# DUF2203 domain-containing protein (bacterial): antibody Fv design rounds

Target, DUF2203 domain-containing protein: MPIEHPAPRIFTLDEALSVFPRVTALTDHAVSAAAVVEAQLVAVKESAERRKELEAEYADVVRGWAQDVMRLGCEVKGLWLVDFDNGEGYYCWRYPEERLEYFHDYASGFTGRTKIA

Starting Fv, VH and VL each numbered sequentially from its own first residue: VH: QVQLQQSAAELARPGASVKMSCKASGYNIELYAMHWVKQRPGQGLEWIGYIDLLLDTTEYNQNFKDKTTLTADKSSSTAYMQLNSLTSEDSAVYYCAREKSLFILAYWGQGTLVTVSA VL: DIVLTQSPASLAVSLGQRATISCRASESVSSNGNEFLNWFQQTPGQPPKLLIYGASTLESGVPARFSGSGSGTDFSLNIHPMEEDDTAMYFCQQDKDMPYTFGGGTKLEIK

Modelled complex:
């Protein structure tokens, strides 16, 4: 199932910080749900059918998380990796970072991020 | 059970391009990001980037952003890495590696040796 | 980029003794009680093999004589007792921040 990509929102830092607790709550829930399914995948020994069911369940958890986060106006750049577009680049966050503390310009990407002063 | 089978060694001339493959079996290639890692003799290991088919994202180490292109084909369960504008600095073994979960590289291919010579 | 410095570069240990390999990060690889530091073993001609993730969690199938510890910027891999099969290169790797980076490696041999 393809992930829908709604138009991203442009955030001020204050707006991003106000939305951030919702992003962390959605991500904490999804990480926990994904961990449960992963544990079941590790334990499954009996059937290819059961493995396929669990794989579909895992994909649904991850896709659901991505959709929920993107509906808040954010962009998803990888598993548990969320960007807040500010018109000059991105405030960026990766689970389980406690705060929204990093920025990178559009050219640098996640790998060039620096701490916000 | 998870296996990553990489394509054969490549011998190439400077300025050329090569495209190598990593065929995944034992799992659905869509579910986990596929990472690529370079190892030159005596230079250690460098992370190149990953492709994530589930999230439709690709990320690159900045040092490889203009050098590499990561793609994949779900129907053949195969990830690909293309190296462009080859120089002697690109001579290395290149590994594909799959995440176990949350960025932990537990499954590795056997490597593809690329040799760039005049 | 987070730079990982391993020491020593080379280490020889008698059979049955303890080998200790250090990894220091140029900035903390900890967040929210989690350590983003992994250890790999590599024998010649083989790909890296994951030994330990999250600084101290042993990967499935890895012998209990391997252990990891540390937090923040300072981490250690311990092998006790040293066995012949443990002759290899050892790399630490951080997965806190992209680009993911590796230490320069430690060559471990039987004395």
């Amino acid at each position: 199932m393809p992930i829908e990509h709604p138009a991203p929102r442009i955030f001020t830092l204050d707006e991003a910080l106000s939305v951030f607790p919702r992003v962390t709550a959605l991500t904490d829930h999804a990480v926990s749900a994904a961990a449960v399914v992963e544990a079941q995948l590790v334990a499954v020994k009996e059937s290819a059918e059961r493995r396929k069911e669990l794989e579909a369940e895992y994909a649904d958890v991850v896709r659901g998380w991505a959709q929920d986060v993107m509906r808040l106006g954010c962009e998803v750049k990888g598993l548990w990796l969320v960007d807040f577009d500010n018109g000059e680049g991105y405030y960026c966050w990766r689970y389980p970072e406690e705060r929204l503390e990093y920025f990178h310009d559009y050219a640098s990407g996640f790998t060039g991020r620096t701490k916000i002063a | 059970q998870v296996q990553l089978q990489q394509s054969a060694a490549e011998l190439a001339r400077p300025g050329a391009s090569v495209k190598m493959s990593c065929k995944a079996s034992g799992y659905n290639i869509e579910l986990y990001a596929m990472h690529w890692v370079k190892q030159r003799p005596g230079q250690g290991l460098e992370w190149i980037g990953y492709i994530d088919l589930l999230l439709d994202t690709t990320e690159y180490n900045q040092n490889f952003k203009d050098k590499t292109t990561l793609t994949a084909d779900k129907s053949s369960s195969t990830a690909y890495m293309q190296l462009n504008s080859l120089t002697s600095e690109d001579s290395a073994v290149y590994y594909c590696a799959r995440e176990k979960s949350l960025f932990i590289l537990a499954y590795w291919g056997q490597g593809t040796l690329v040799t760039v010579s005049a | 980029d987070i730079v990982l410095t391993q020491s020593p570069a080379s280490l020889a240990v008698s059979l049955g003794q303890r080998a200790t390999i250090s990894c220091r990060a140029s900035e903390s690889v900890s967040s929210n009680g989690n350590e983003f530091l992994n250890w790999f073993q590599q024998t010649p001609g083989q790909p890296p093999k994951l030994l330990i993730y999250g600084a101290s969690t042993l990967e499935s199938g890895v012998p209990a004589r391997f252990s990891g510890s540390g937090s923040g910027t300072d981490f250690s891999l311990n092998i006790h007792p040293m066995e012949e099969d443990d002759t290899a290169m050892y790399f630490c790797q951080q997965d806190k921040d992209m680009p993911y980076t590796f230490g320069g490696g430690t060559k471990l041999e039987i004395k």

All structures and binding effects on this page are computed predictions; they are plausible, but none has been measured.

Round 1. The substitutions were L55F/E99G, both in VH. The binder bearing them was predicted to engage the target less tightly than the parent did. Leu55, in CDR-H2, had sat against the target's Val62, Val76, Gly78 and Leu79. Phe55 kept all four and reached Ile3 as well. Glu99, in CDR-H3, had made only slight contact with the target's Leu79, and Gly99 made no lasting contact. Nearby, VH Leu54 lost its contacts with the target's Ala59 and Arg63. The bulkier Phe may have disturbed its neighbor, but the two substitutions were not tested apart. The parent was unchanged.

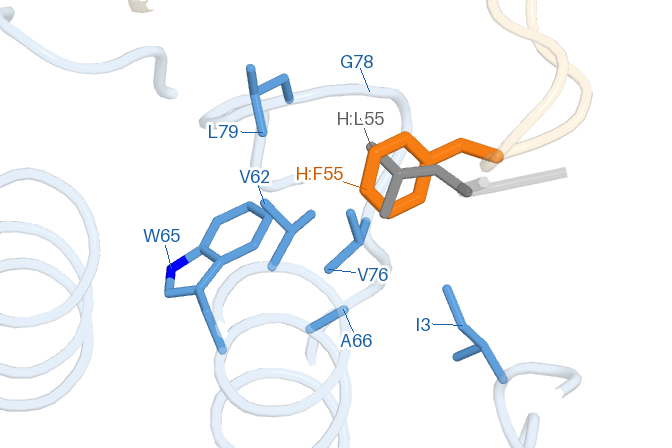
Close-up of VH L55F, with the old side chain in gray, the new one in orange and the target's Ile3, Val62, Trp65, Ala66, Val76, Gly78 and Leu79 in blue. Dashes in these pictures mark polar contacts in a single prediction; a bond that most other predictions lack is treated as absent in the text.

Round 2. This round combined VH L31D with VL K96R. Computed for L31D/K96R: weaker binding to the target. In the parent, Leu31 of CDR-H1 rested on the target's Glu55 and Tyr58, while the backbone of VL Lys96, in CDR-L3, hydrogen-bonded to the target's Arg94. The variant was modelled in a different pose. There, Asp31 formed a salt bridge with the target's Lys77 and a side-chain hydrogen bond to the backbone of Phe110, and also touched Gly109. Arg96 paired with the target's Asp60, and its backbone hydrogen-bonded to Arg63. With the whole binder moved, the contacts do not show which change mattered more. The parent stayed in place.

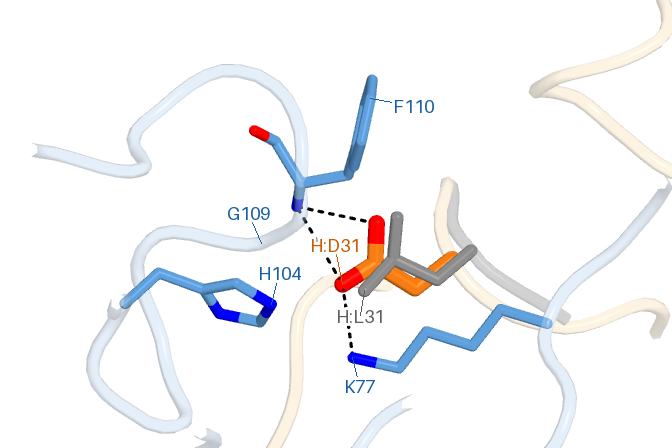
Close-up of VH L31D with the target's Lys77, His104, Gly109 and Phe110, the old binder laid onto the new pose.

Round 3. The substitution was L31W in VH. On this prediction, L31W would make binding much weaker. Leu31 had lain against the target's Glu55 and Tyr58; for Trp31, the model gave no placement reliable enough to read contacts from. Trp is far larger than Leu, so a lack of room is a reasonable inference, though not one the model demonstrates. The parent was kept.

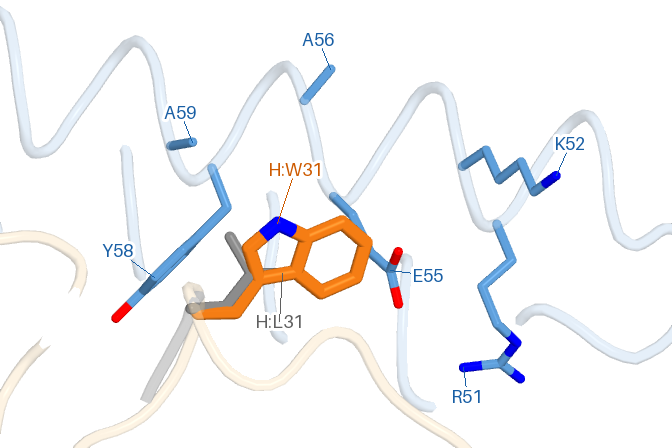
Close-up of VH L31W with the target's Arg51, Lys52, Glu55, Ala56, Tyr58 and Ala59, the variant laid onto the earlier design's pose.

Round 4. The substitution was Y32E, also in CDR-H1 of VH. Next to the parent, the Y32E variant was predicted to bind the target far worse. Tyr32 had stacked its side chain against the target's Tyr58. Glu32 had no dependable modelled position, so its new contacts are unknown. The likely problem is the exchange of an aromatic side chain for a charged one beside an aromatic residue. The parent did not change.

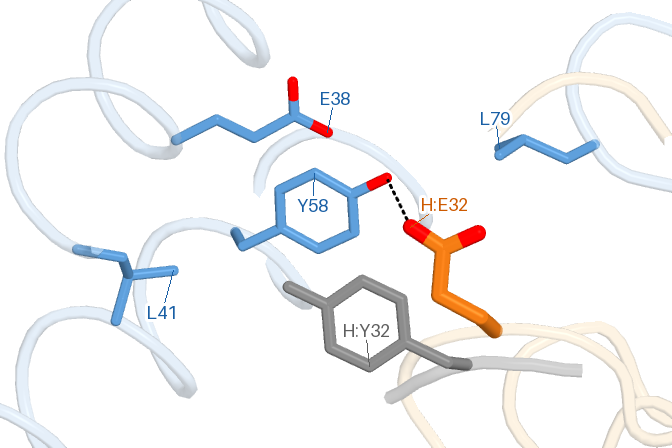
Close-up of VH Y32E with the target's Glu38, Leu41, Tyr58 and Leu79.

Round 5. VH L31M was paired with VL F36W. With L31M/F36W in place, the binder was predicted to underperform the parent. Met31 touched the same target residues as Leu31, Glu55 and Tyr58. In CDR-L1, Phe36 had met the target's Pro96, and Trp36 met Tyr95 as well. Elsewhere, VH Ser101 gained a hydrogen bond to the target's Glu38 and VH Phe103 gained contact with Leu79 and Trp80, while VL Met98 lost Thr111. These contacts do not explain the result, and neither substitution can be blamed alone. The parent was retained.

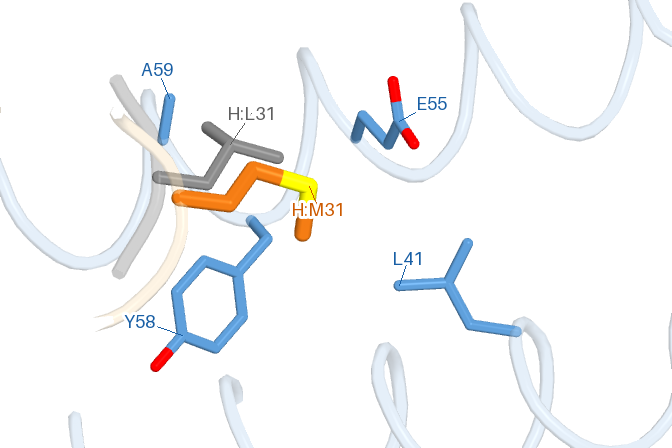
Close-up of VH L31M with the target's Leu41, Glu55, Tyr58 and Ala59.

Round 6. The substitution was N28T in CDR-H1 of VH. The binder bearing N28T was predicted to engage the target more tightly than the parent did. Asn28 had only grazed the target's Glu55; Thr28 hydrogen-bonded to it through both backbone and side chain. VH Glu59 also gained contact with the target's Thr111, including a side-chain hydrogen bond to its backbone, and VH Phe103 reached Trp80. VL Met98 lost Thr111. The new polar link to Glu55 is the most direct explanation. N28T was carried forward into the new parent.

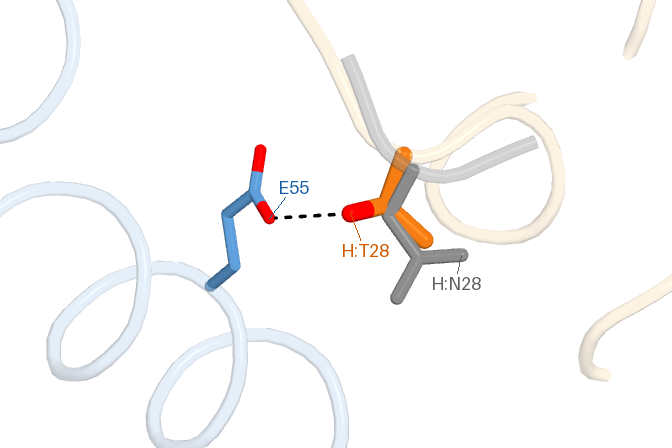
Close-up of VH N28T with the target's Glu55.

Round 7. The substitution was D97Q in CDR-L3 of VL. Computed for D97Q: much weaker binding to the target. Asp97 had formed a salt bridge with the target's Arg113, despite lying near the negative charge of Glu97. Gln97 kept only light contact with Glu97, Tyr102 and Arg113. VH Leu31 also lost Ala59, and VH Tyr50 lost its side-chain hydrogen bond to the backbone of Lys77. A neutral side chain cannot replace the charge pairing with Arg113, which probably accounts for much of the drop. The parent was unchanged.

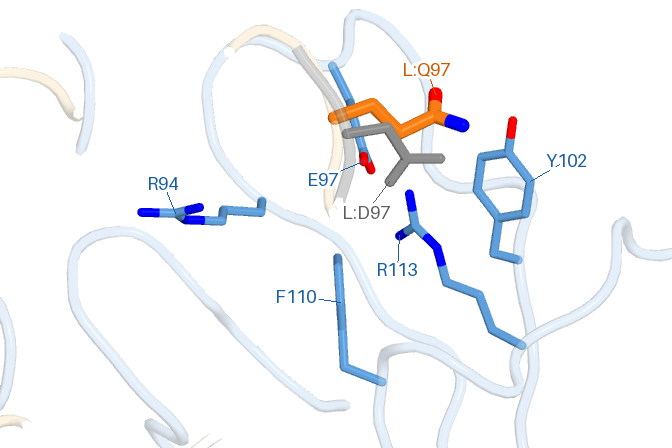
Close-up of VL D97Q with the target's Arg94, Glu97, Tyr102, Phe110 and Arg113.

Round 8. The substitution was F103L in CDR-H3 of VH. On this prediction, F103L would make binding weaker. Phe103 had covered the target's Trp80, Arg94 and Tyr95, whereas Leu103 touched only Arg94. VL Asn32 gained contact with the target's Glu98, but VH Tyr50 lost its hydrogen bond to the backbone of Lys77 and the backbone of VL Lys96 lost its bond to Arg94. Leu is smaller and not aromatic, which plausibly suits the Trp80 and Tyr95 surface less well. The parent stayed.

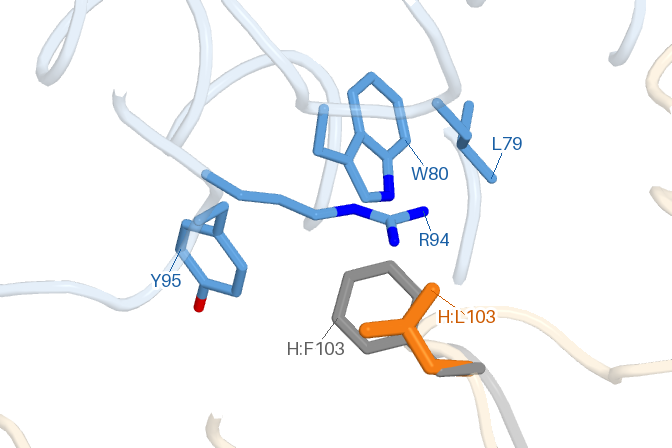
Close-up of VH F103L with the target's Leu79, Trp80, Arg94 and Tyr95.

Round 9. The substitution was M98V in CDR-L3 of VL. Next to the parent, the M98V variant was predicted to bind the target far worse. Met98 had spanned the target's Arg94 and Phe110; Val98 kept Phe110 and gained Thr111 but no longer reached Arg94. VL Asn32 gained Glu98. In VH, Tyr32 lost its hydrogen bond and its packing with Glu38, and Tyr50 lost the backbone of Lys77. The shorter side chain may explain the loss of Arg94, though not clearly the more distant changes. The parent was kept.

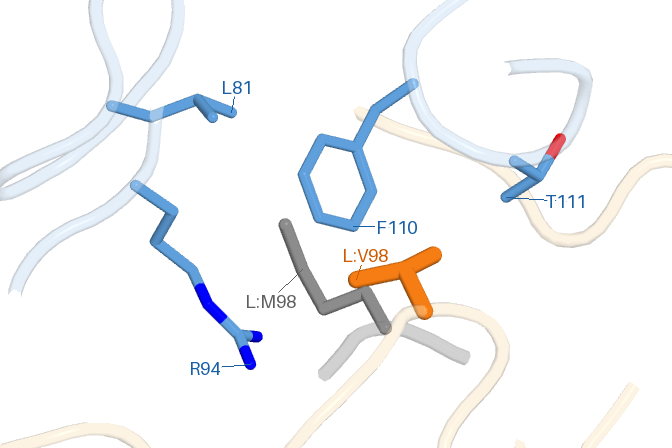
Close-up of VL M98V with the target's Leu81, Arg94, Phe110 and Thr111.

Round 10. The substitution was Y50F in CDR-H2 of VH. With Y50F in place, the binder was predicted to match the parent, more or less. Tyr50 had hydrogen-bonded through its side chain to the backbone of the target's Lys77. Phe50 lacks the hydroxyl and made only faint contact with Lys77 and Gly78. This suggests that the hydrogen bond contributed little overall. Y50F was not carried forward.

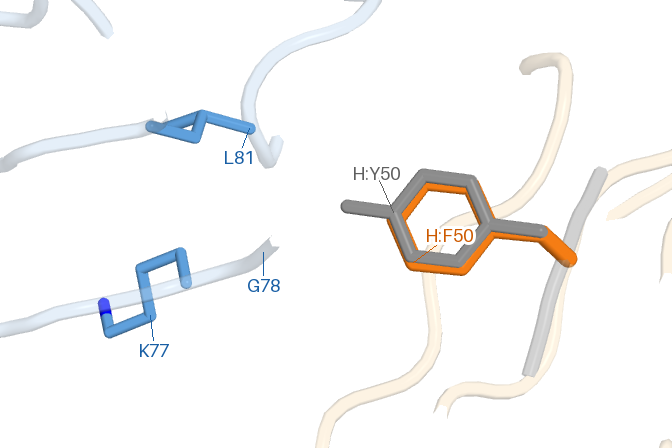
Close-up of VH Y50F with the target's Lys77, Gly78 and Leu81.

Round 11. VH F103Y was combined with VL S31A. The binder bearing F103Y/S31A was predicted to engage the target more tightly than the parent did. Tyr103 kept the contacts of Phe103 with the target's Trp80, Arg94 and Tyr95, and added a side-chain hydrogen bond to the backbone of Tyr95. In CDR-L1, Ala31 still touched the target's Pro96 but gave up the hydrogen bond Ser31 had made to its backbone. The gain at Tyr103 fits the result, but the two were not separated. Both were carried into the new parent.

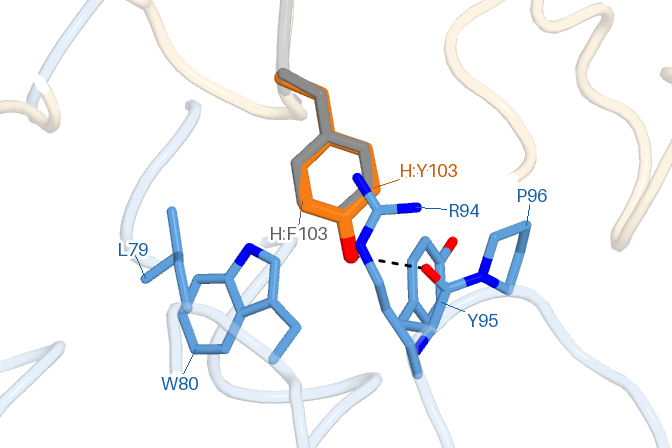
Close-up of VH F103Y with the target's Leu79, Trp80, Arg94, Tyr95 and Pro96.

Round 12. The substitution was M98E in VL. Computed for M98E: much weaker binding to the target. Glu98 touched the same target residues as Met98, Arg94 and Phe110, and added a salt bridge with Arg94. Against that, VH Tyr50 lost the backbone of Lys77, and VH Ser101 lost both its backbone and side-chain hydrogen bonds to Glu38. A charge beside Phe110 may have cost more than the salt bridge returned. The parent did not change.

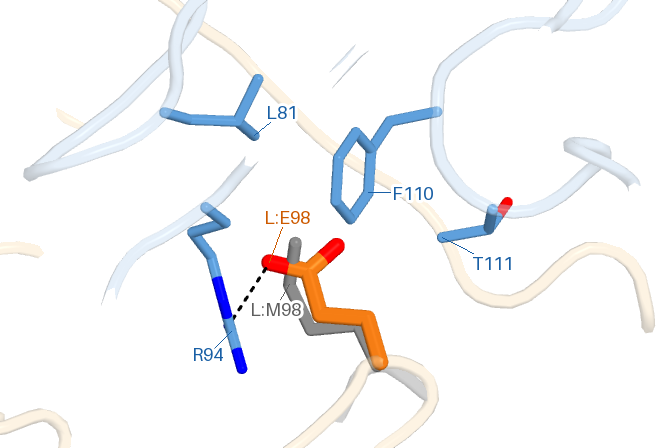
Close-up of VL M98E with the target's Leu81, Arg94, Phe110 and Thr111.

Round 13. The substitution was T57V in CDR-H2 of VH. On this prediction, T57V would make binding much weaker. Thr57 had touched the target's Lys77 and Gly78 and hydrogen-bonded through its side chain to the backbone of Lys77. Val57 kept the packing but lost the bond. VH Tyr32, Glu59 and Gln62 also lost packing on Glu38, Phe110 and Thr111 respectively, while VL Asn32 gained Glu98. Val is close to Thr in size but nonpolar, so the missing hydrogen bond is the likeliest local cause. The parent was retained.

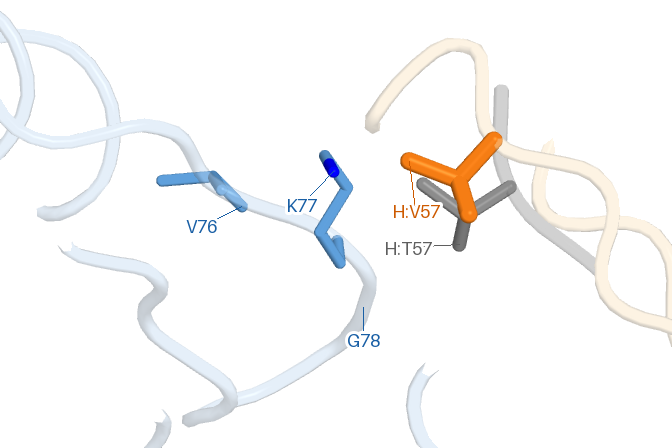
Close-up of VH T57V with the target's Val76, Lys77 and Gly78.

Round 14. The substitution was S101P in CDR-H3 of VH. Next to the parent, the S101P variant was predicted to bind the target better. Ser101 had packed against the target's Glu38 and hydrogen-bonded to it through backbone and side chain. Pro101 gave up both bonds but stayed against Glu38 and added contact with Tyr58. Nonpolar contact with that aromatic ring may have outweighed the lost polar links. S101P was carried forward into the new parent.

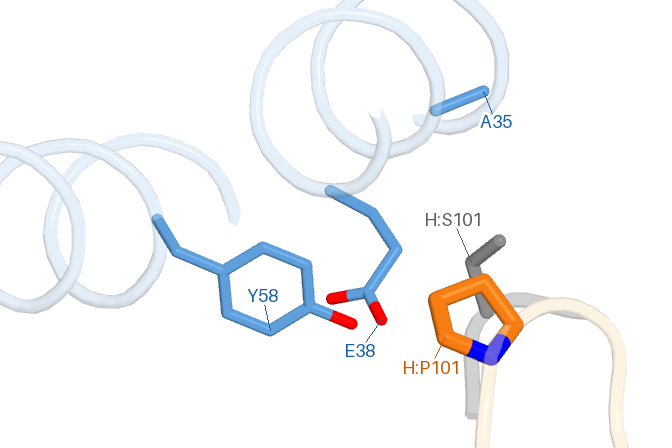
Close-up of VH S101P with the target's Ala35, Glu38 and Tyr58.

Round 15. The substitution was L54D in CDR-H2 of VH. With L54D in place, the binder was predicted to fall far short of the parent. Leu54 had nestled against the target's Ala59, Val62 and Arg63. No trustworthy position was modelled for Asp54, so any pairing with Arg63 cannot be assumed. A charged side chain is probably a poor match for Ala59 and Val62. The parent was unchanged.

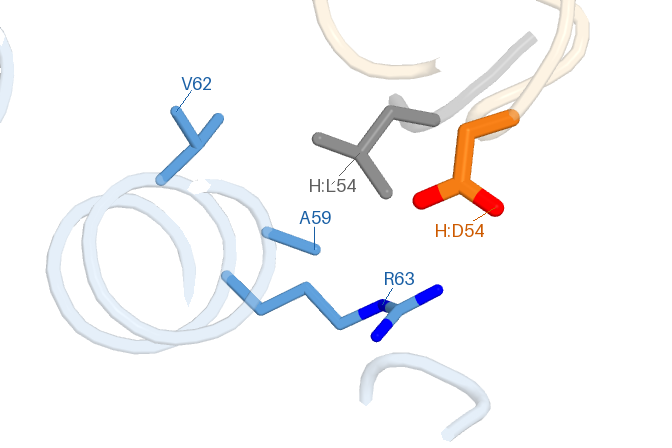
Close-up of VH L54D with the target's Ala59, Val62 and Arg63, the variant laid onto the earlier design's pose.

Round 16. The substitution was L55N, next along in VH. The binder bearing L55N was predicted to engage the target far less tightly than the parent did. Leu55 had filled a largely nonpolar patch of the target formed by Val62, Val76, Gly78 and Leu79. The model could not place Asn55 with confidence. Its polarity is the likely fault in such surroundings. The parent stayed.

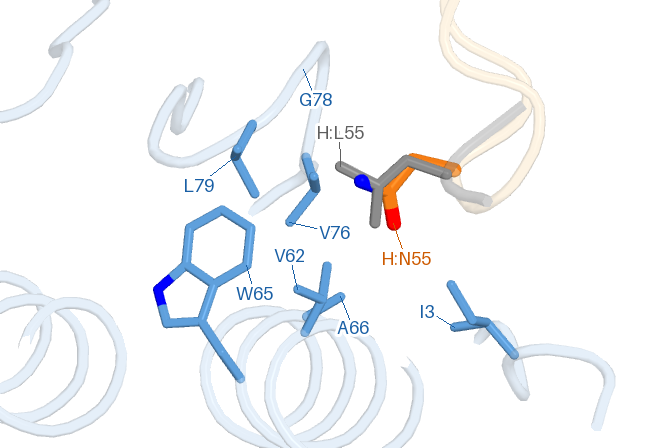
Close-up of VH L55N with the target's Ile3, Val62, Trp65, Ala66, Val76, Gly78 and Leu79, the variant laid onto the earlier design's pose.

Round 17. VH L31D was tried with VL D97S. Computed for L31D/D97S: much weaker binding to the target. Leu31 had covered the target's Glu55, Tyr58 and Ala59; Asp31 instead sat near the negative charge of Glu55. Ser97 lost the salt bridge with Arg113, keeping only light contacts there. In VH, the backbone bond from Thr28 to Glu55, the salt bridge from Glu30 to Arg63 and the contact of Leu54 with Arg63 also went. New contacts from VH Lys100, Leu102 and Tyr103 to Glu38, Val31 and Leu79 did not compensate. Unfavorable charge changes at both sites fit the result, but their shares are unknown. The parent was kept.

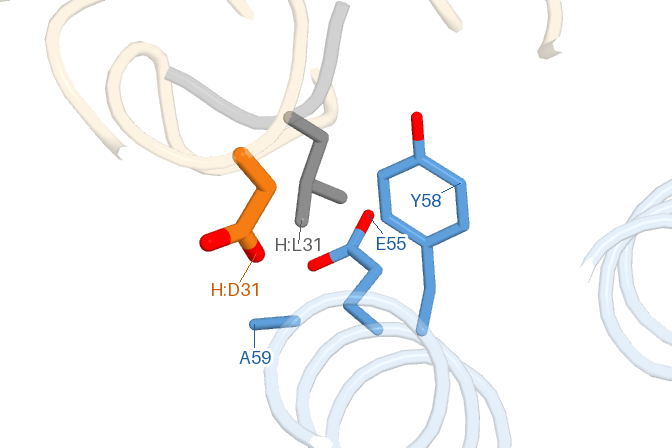
Close-up of VH L31D with the target's Glu55, Tyr58 and Ala59.

The best design overall was therefore the parent from round 14, carrying N28T, S101P and F103Y in VH and S31A in VL. It was predicted to bind far better than the starting Fv.

Final design: VH: QVQLQQSAAELARPGASVKMSCKASGYTIELYAMHWVKQRPGQGLEWIGYIDLLLDTTEYNQNFKDKTTLTADKSSSTAYMQLNSLTSEDSAVYYCAREKPLYILAYWGQGTLVTVSA VL: DIVLTQSPASLAVSLGQRATISCRASESVSANGNEFLNWFQQTPGQPPKLLIYGASTLESGVPARFSGSGSGTDFSLNIHPMEEDDTAMYFCQQDKDMPYTFGGGTKLEIK

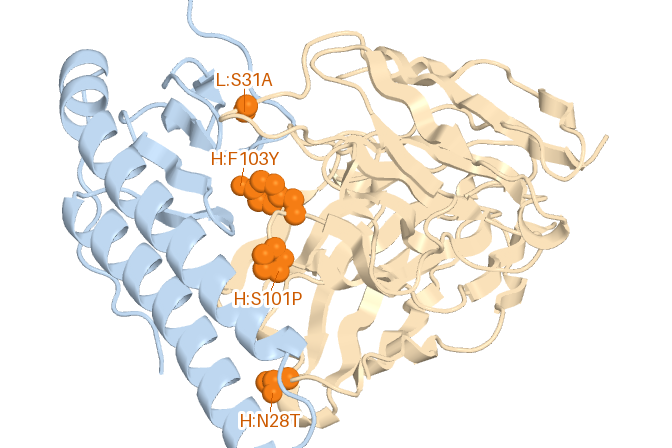
The whole final complex, with the target in pale blue, the binder in pale orange and the side chains that differ from the start as orange spheres.

What this target wants from a binder, as far as the predictions go, is a nonpolar center with well-placed polar contacts around it. At VH 54 and 55 they favor Leu against the target's Ala59, Val62, Val76 and Leu79: Asp54 and Asn55 fared far worse, and Phe55 did worse alongside E99G. Leu is also favored at VH 31. Trp alone was far worse there, while Asp and Met lost ground only in combinations. VH 32 favors Tyr over Glu beside Tyr58.

Around that center, the predictions favor Thr at VH 28 to bond with Glu55, and Thr at VH 57 to bond with the backbone of Lys77. Pro suits VH 101, near Glu38 and Tyr58. VH 103 calls for an aromatic side chain facing Trp80 and Tyr95; Tyr looks promising, though it was tested only together with VL S31A. VH 50 appears tolerant, with Tyr and Phe about equal.

In VL, the predictions favor Asp97 for its salt bridge with Arg113, and Met98 over both the shorter Val and the charged Glu. The things to avoid are polar or charged replacements in the Leu54 and Leu55 patch, loss of the negative charge at VL 97, and the assumption that a new salt bridge or a larger contact surface must improve binding.